# Nanobody design against a bacterial Roadblock/LAMTOR2 domain-containing protein

Target: MKNGLMEINETMGVWGSLICDNQGALLEDLTPPALNKATLENVSRHVLDIIGTIGEDLAGLHEVVLHYKQRKVFAVDIQQAILIVICTPSVDIPLLRMSVNVVLARWQSDPKIQKQFEKAFVERV

Starting nanobody, numbered sequentially: QVQLVESVGGLVQPGDSLRLSCAASGPTFDDYNFAWFRQVPGKEREFVSHILWDGETDYADSVEGRFTISRDSAKRTVYLQMNTLAPEDTAAYYCAAAPRNHVAVYLESVIESWGQGTLVTVSS

This is the structural model for those sequences.
Amino acid sequence: MKNGLMEINETMGVWGSLICDNQGALLEDLTPPALNKATLENVSRHVLDIIGTIGEDLAGLHEVVLHYKQRKVFAVDIQQAILIVICTPSVDIPLLRMSVNVVLARWQSDPKIQKQFEKAFVERV
Amino acid sequence: QVQLVESVGGLVQPGDSLRLSCAASGPTFDDYNFAWFRQVPGKEREFVSHILWDGETDYADSVEGRFTISRDSAKRTVYLQMNTLAPEDTAAYYCAAAPRNHVAVYLESVIESWGQGTLVTVSS
């Protein structure tokens, strides 16, 4: 998973990325030192709350872009987890989505990565 | 592509201070993010600090509070002020640069240009 996050972070305008479980706990992260674990978990819980609320009203929603003054947050529901990408306000979302989709497709076809998601899903309860 | 030259490092005692400078040559100093990395022989190079094009700074946990990064556009130079040096700070220090639209400069894969490195030795 870390190599996939690195590939995402090499995209122009990306500061960092993380994966959290359905409770907002961090599974993996690659972020600058100033973003401490507590901050990342707060961001994760906020994103999870938004996706949960919207998902109930808009069945099938799988991604969201949150706009803040100093940041954009791109979040993708990958079923057993949430991928969260923290970006500059000027990030090219279509370009980022392409980079994320390449990584997600590679993870979906990798049995070792799928085992890691299954382990994290079972252990979160 | 920007070219980077670090100042001469040094041999210092524990508790001493040392200031490194990195002169950047190229047409667009203000359009670059800069970082310092360091490498202890036999170990992987590690992130020390960055300063982005807009002045935003960050530090590795091991140096926060002791090191300060700064930039001076008029002199086209990046600085690393290292205070309260300890033997574990002994390393080759590298200046690094990436274009301003690549902001994850704590990752070596994002770096466009590297200095040749300068040795800082803190005697034990």

All structures and binding effects here are model predictions, so experiments might show otherwise.

## 1. Y59N

Q: If the starting nanobody acquires Y59N, which way does binding move?

A: Probably nowhere; predicted binding stays flat. In CDR2, tyrosine and asparagine alike only graze target P33, so there seems little to gain or lose. The starting design remains the parent sequence.

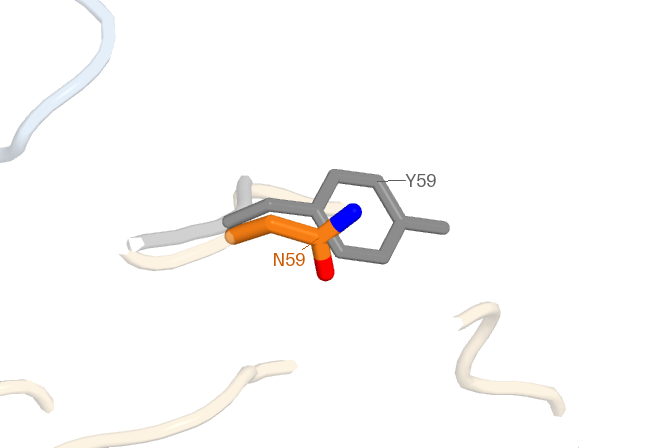
Y59N, with the old side chain gray and the new one orange; target residues, blue in close-ups, are too distant to appear here. In every panel, a dashed line is a polar contact in that particular model; the text counts only contacts that most of the models share.

## 2. Y59W, H102F, V103P

Q: Are Y59W, H102F and V103P together favourable for binding?

A: Yes, they are predicted to be favourable. In CDR3, P103 keeps valine's contacts with target W15 and T88 and adds G13 and V14. F102 gives up histidine's hydrogen bond to the target's E10 backbone but still rests against M12, while binder W59 only brushes target P33. A snugger nonpolar fit may explain the gain, though this candidate isolates no single change. All three enter the parent sequence.

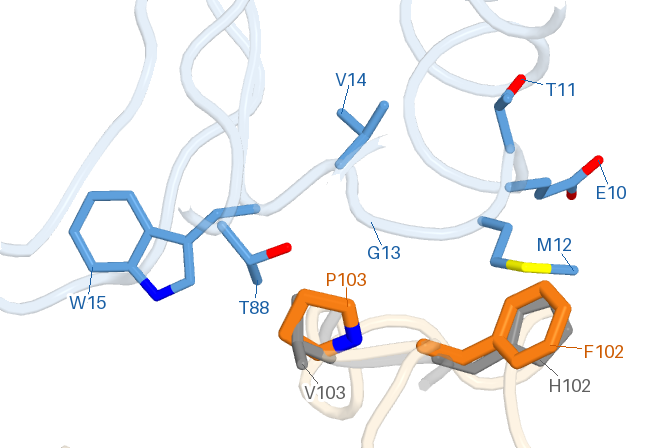
V103P and H102F beside target residues E10 to W15 and T88.

## 3. L52P, N101I, P103N

Q: Tighter or looser binding after L52P, N101I and P103N?

A: Much looser, the model predicts, and no reliable complex emerges. In the parent sequence, L52 in CDR2 skims target W15, N101 makes a backbone hydrogen bond with target G13, and P103 nestles against the same target loop. Polar asparagine may suit position 103 poorly, or proline may distort CDR2, but the effects cannot be separated.

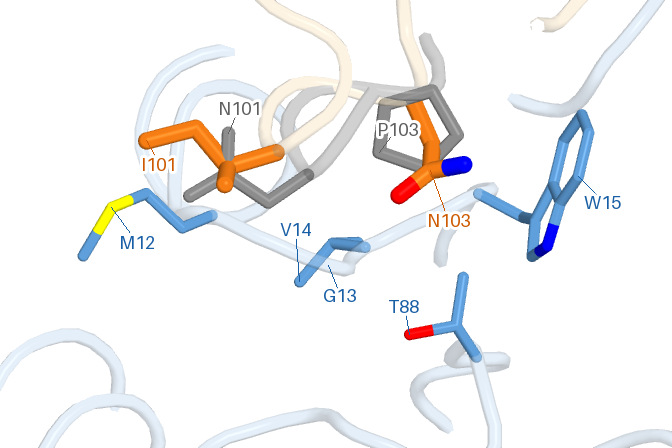
P103N and N101I beside target M12, G13, V14, W15 and T88.

## 4. D30N, F102R, P103V

Q: Is the candidate with D30N, F102R and P103V a stronger or weaker binder than the parent sequence?

A: Weaker, by prediction. R102 stays against target M12 and gains a hydrogen bond to the E10 backbone, but V103 loses proline's contacts with target G13 and V14. Position 30, in CDR1, makes no lasting contact before or after.

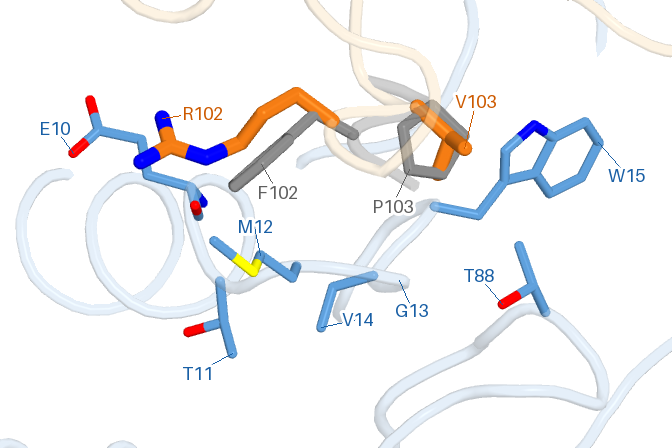
P103V and F102R near target E10 to W15 and T88.

## 5. F102R, P103V

Q: Would you expect F102R and P103V alone to destabilise the complex?

A: Yes, the modelled complex is likely destabilised, so the loss does not require D30N. Again R102 bonds to the target's E10 backbone while V103 misses target G13 and V14. The hydrogen bond apparently cannot make up for the fit of the two rings.

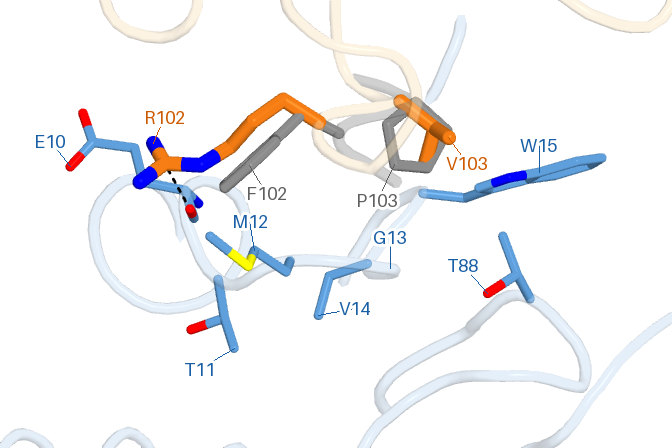
P103V and F102R with target residues including E10, M12, W15 and T88.

## 6. F102I, S109T

Q: Do F102I and S109T bring a gain in affinity?

A: No, predicted affinity falls sharply. I102 loses the contact with target M12, perhaps because its shorter, branched side chain cannot reach as the ring does. T109, also in CDR3, keeps serine's hydrogen bond to target E10 but not its close packing. Either change could contribute.

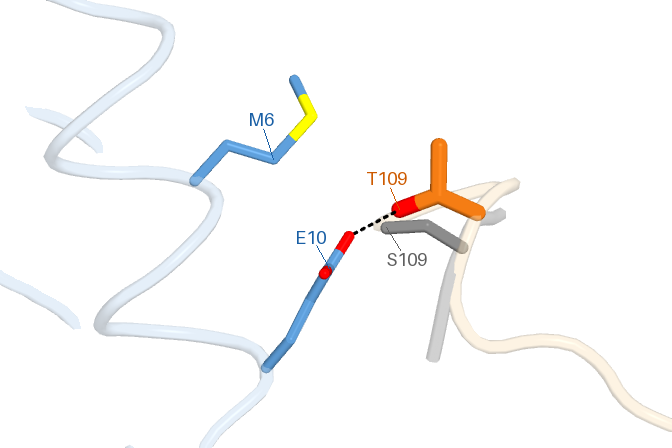
S109T beside target M6 and E10.

## 7. F102L

Q: If the parent sequence acquires F102L, which way does binding move?

A: Downward, according to the model. Leucine still lies against target M12, and binder L107 even gains a contact with target N9, so the contacts do not explain the loss. This single change suggests that being hydrophobic is not enough, and that phenylalanine's broad, flat ring fits better.

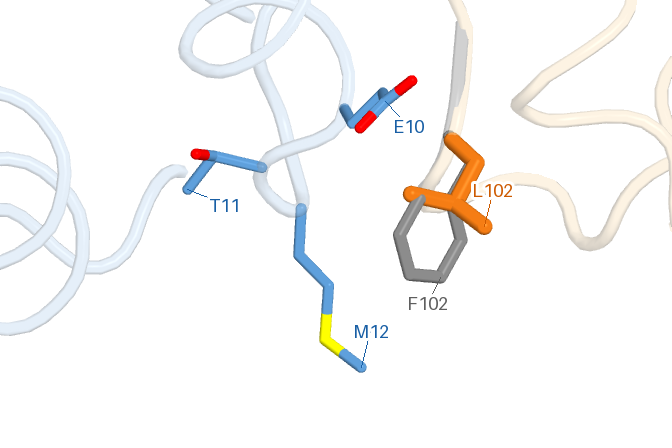
F102L beside target E10, T11 and M12.

## 8. V110F

Q: Could you say whether V110F is favourable for binding?

A: It is predicted to be highly unfavourable, leaving the nanobody without a dependable placement. V110 in CDR3 sits against E10 on a target helix, where there may be no room for a bulky ring.

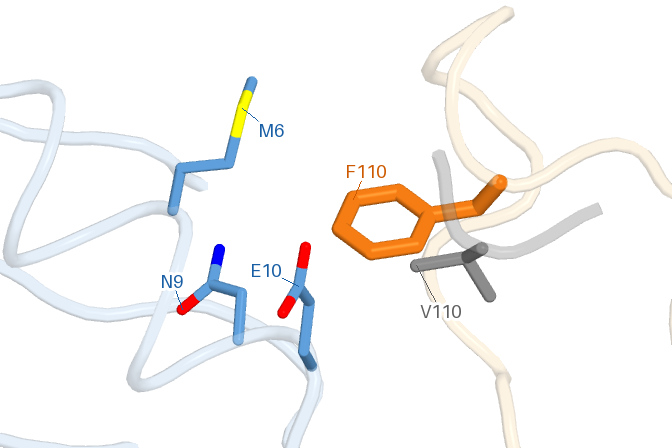
V110F beside target M6, N9 and E10.

## 9. F102Y, A104Y, V110I

Q: Tighter or looser binding after F102Y, A104Y and V110I?

A: Far looser in the prediction, with the new contacts too uncertain to read. In the parent sequence, F102 meets target M12, V110 meets target E10, and A104 lightly touches target N9, V14 and W15. All three changes add bulk to CDR3, so crowding is plausible, but none can be singled out.

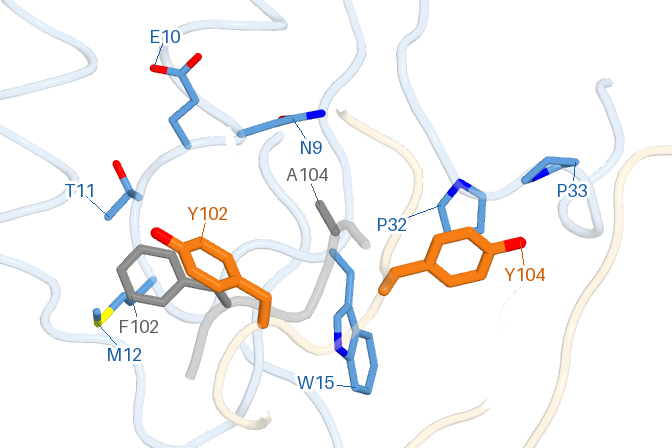
F102Y and A104Y among target N9 to M12, W15, P32 and P33.

## 10. Y106N, S109T

Q: Is the candidate with Y106N and S109T a stronger or weaker binder than the parent sequence?

A: It is computed to be much weaker, with no convincing bound arrangement. Y106 in CDR3 hydrogen-bonds to target N9 and the W15 backbone while lying against T31 and P32. Asparagine is probably too short to do both jobs, although S109T, beside target E10, may also contribute.

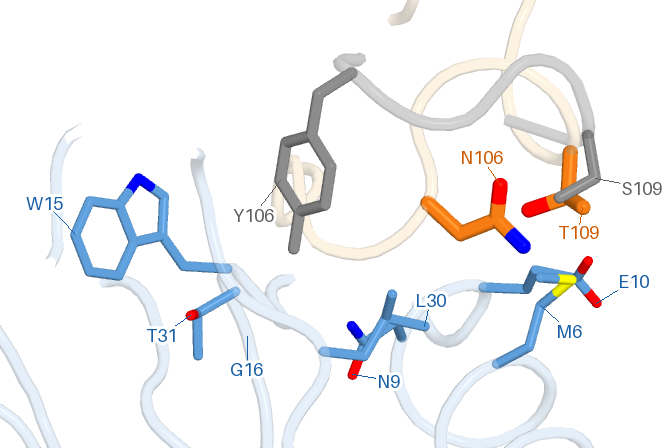
Y106N and S109T laid onto the parent sequence's pose, near target N9, E10, W15 and T31.

## 11. A104M, Y106H

Q: Would you expect A104M and Y106H to destabilise the complex?

A: Yes, severe destabilisation is predicted, and the binding geometry becomes uncertain. Histidine keeps a ring but may fall short of tyrosine's partners, target N9 and W15. Methionine may crowd the same area, which alanine only skims.

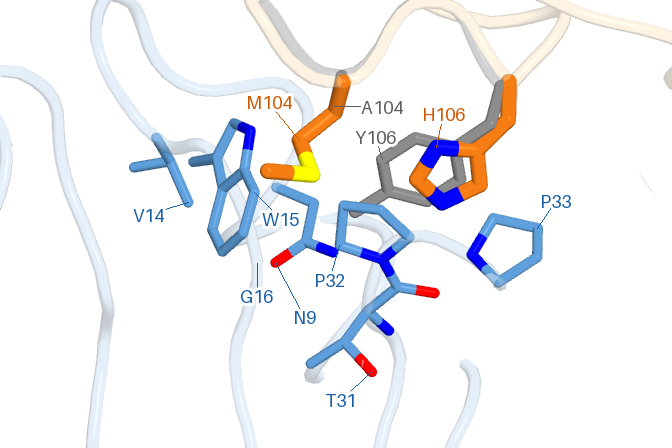
Y106H and A104M laid onto the parent sequence's pose, near target N9, V14, W15 and P32.

## 12. Y106R

Q: Is Y106R a gain-of-affinity change?

A: No, it greatly reduces predicted affinity and yields no trustworthy complex. Here the loss belongs to position 106 alone. Arginine can donate hydrogen bonds, but its flexible, charged side chain probably cannot mimic a rigid ring seated against target T31 and P32.

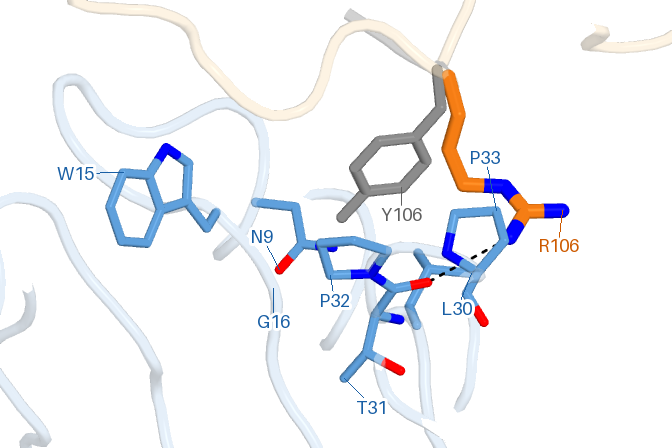
Y106R among target N9, W15, G16 and L30 to P33.

## 13. F102P, Y106D

Q: If the parent sequence acquires F102P and Y106D, which way does binding move?

A: Steeply downward in the model, which finds no clear way to place the nanobody. Both aromatic contacts go, one with target M12 and one with T31 and P32. Aspartate may also put a charge into a partly buried site, and proline may bend the loop.

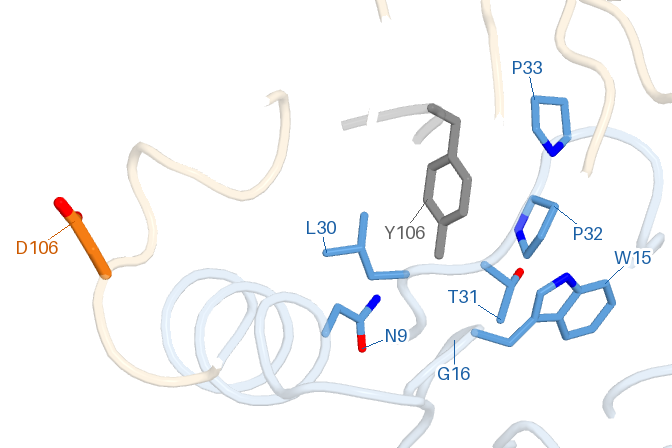
Y106D laid onto the parent sequence's pose, near target N9, W15, T31 and P32.

## 14. W59Y

Q: Is the reversion W59Y favourable for binding?

A: It is predicted to be neutral. Either ring only grazes target P33, which suggests that candidate 2 owes its gain to H102F and V103P. The parent sequence keeps W59.

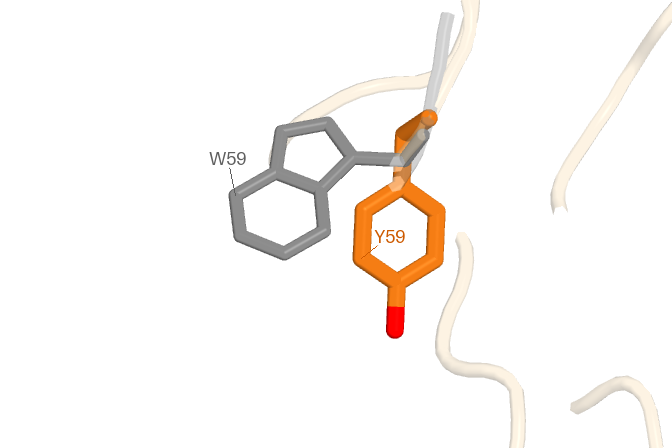
W59Y, with no target residue close enough to be drawn.

## 15. D58W

Q: Tighter or looser binding after D58W?

A: Tighter, the model predicts. D58 in CDR2 touches target P32, P33 and A34 and hydrogen-bonds to the A34 backbone. Tryptophan gives up that bond and the P33 contact but reaches target W15 and L35, while binder H50 gains contact with target P32. A large ring plausibly covers this nonpolar patch better than a small, charged group. W58 joins the parent sequence.

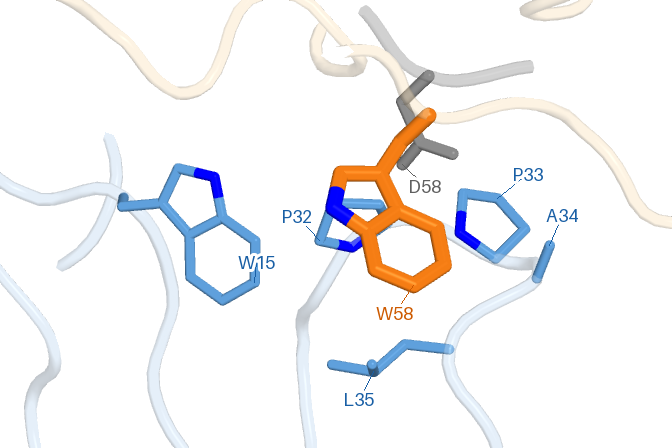
D58W beside target W15 and P32 to L35.

## 16. V105P, S109G

Q: Is the candidate with V105P and S109G a stronger or weaker binder than the parent sequence?

A: Stronger, by prediction. Position 105 makes no lasting contact either way, and G109 loses serine's hydrogen bond and close packing with target E10. Nearby, binder L107 gains contacts with target M6, N9 and E10, while binder Y106 loses a hydrogen bond to the target's L30 backbone. Together, the changes may reshape CDR3 so that L107 settles against the helix. Both are kept.

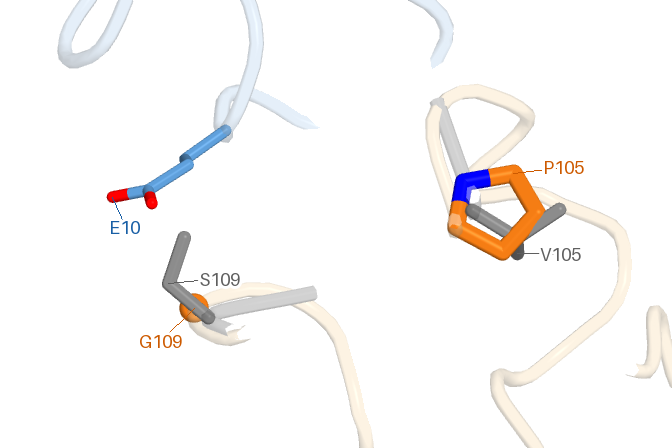
S109G and V105P with target E10.

## What the target wants from a binder

Candidate 16 is the best design overall, with predicted binding far better than at the start and a confidently modelled interface. It carries D58W, Y59W, H102F, V103P, V105P and S109G.

Final sequence: QVQLVESVGGLVQPGDSLRLSCAASGPTFDDYNFAWFRQVPGKEREFVSHILWDGETWWADSVEGRFTISRDSAKRTVYLQMNTLAPEDTAAYYCAAAPRNFPAPYLEGVIESWGQGTLVTVSS

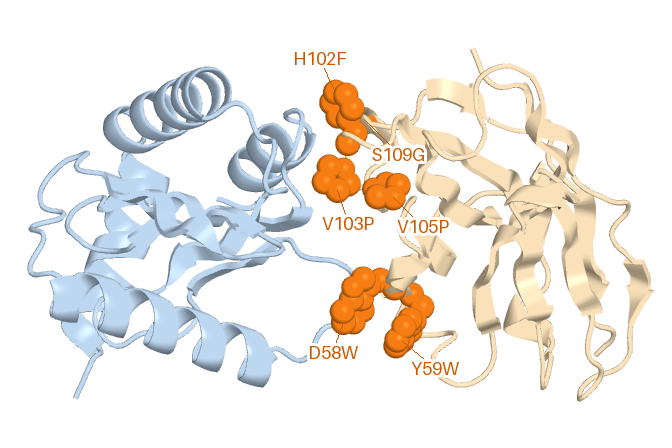
The final complex, with the target pale blue, the binder pale orange and side chains that differ from the start as orange spheres.

In CDR3, the predictions favour tyrosine at 106, hydrogen-bonding to target N9 and the W15 backbone; phenylalanine at 102, against target T11 and M12; and compact valine at 110, against target E10. Proline at 103 fits along target G13 to W15, and P105 with G109 appears to help L107 meet the target helix, though these three are tested only in combinations.

In CDR2, they favour tryptophan at 58, covering target W15, P32, A34 and L35, while position 59 is tolerant. Binder F47 against target P33, the E56 salt bridge to target R71 and the N101 backbone bond to target G13 appear in both the starting and final designs.

The predictions argue against replacing Y106, removing the ring at 102, placing a large side chain at 110 and, less certainly, enlarging A104. Outside Y106, they tend to favour close nonpolar fit over an extra hydrogen bond.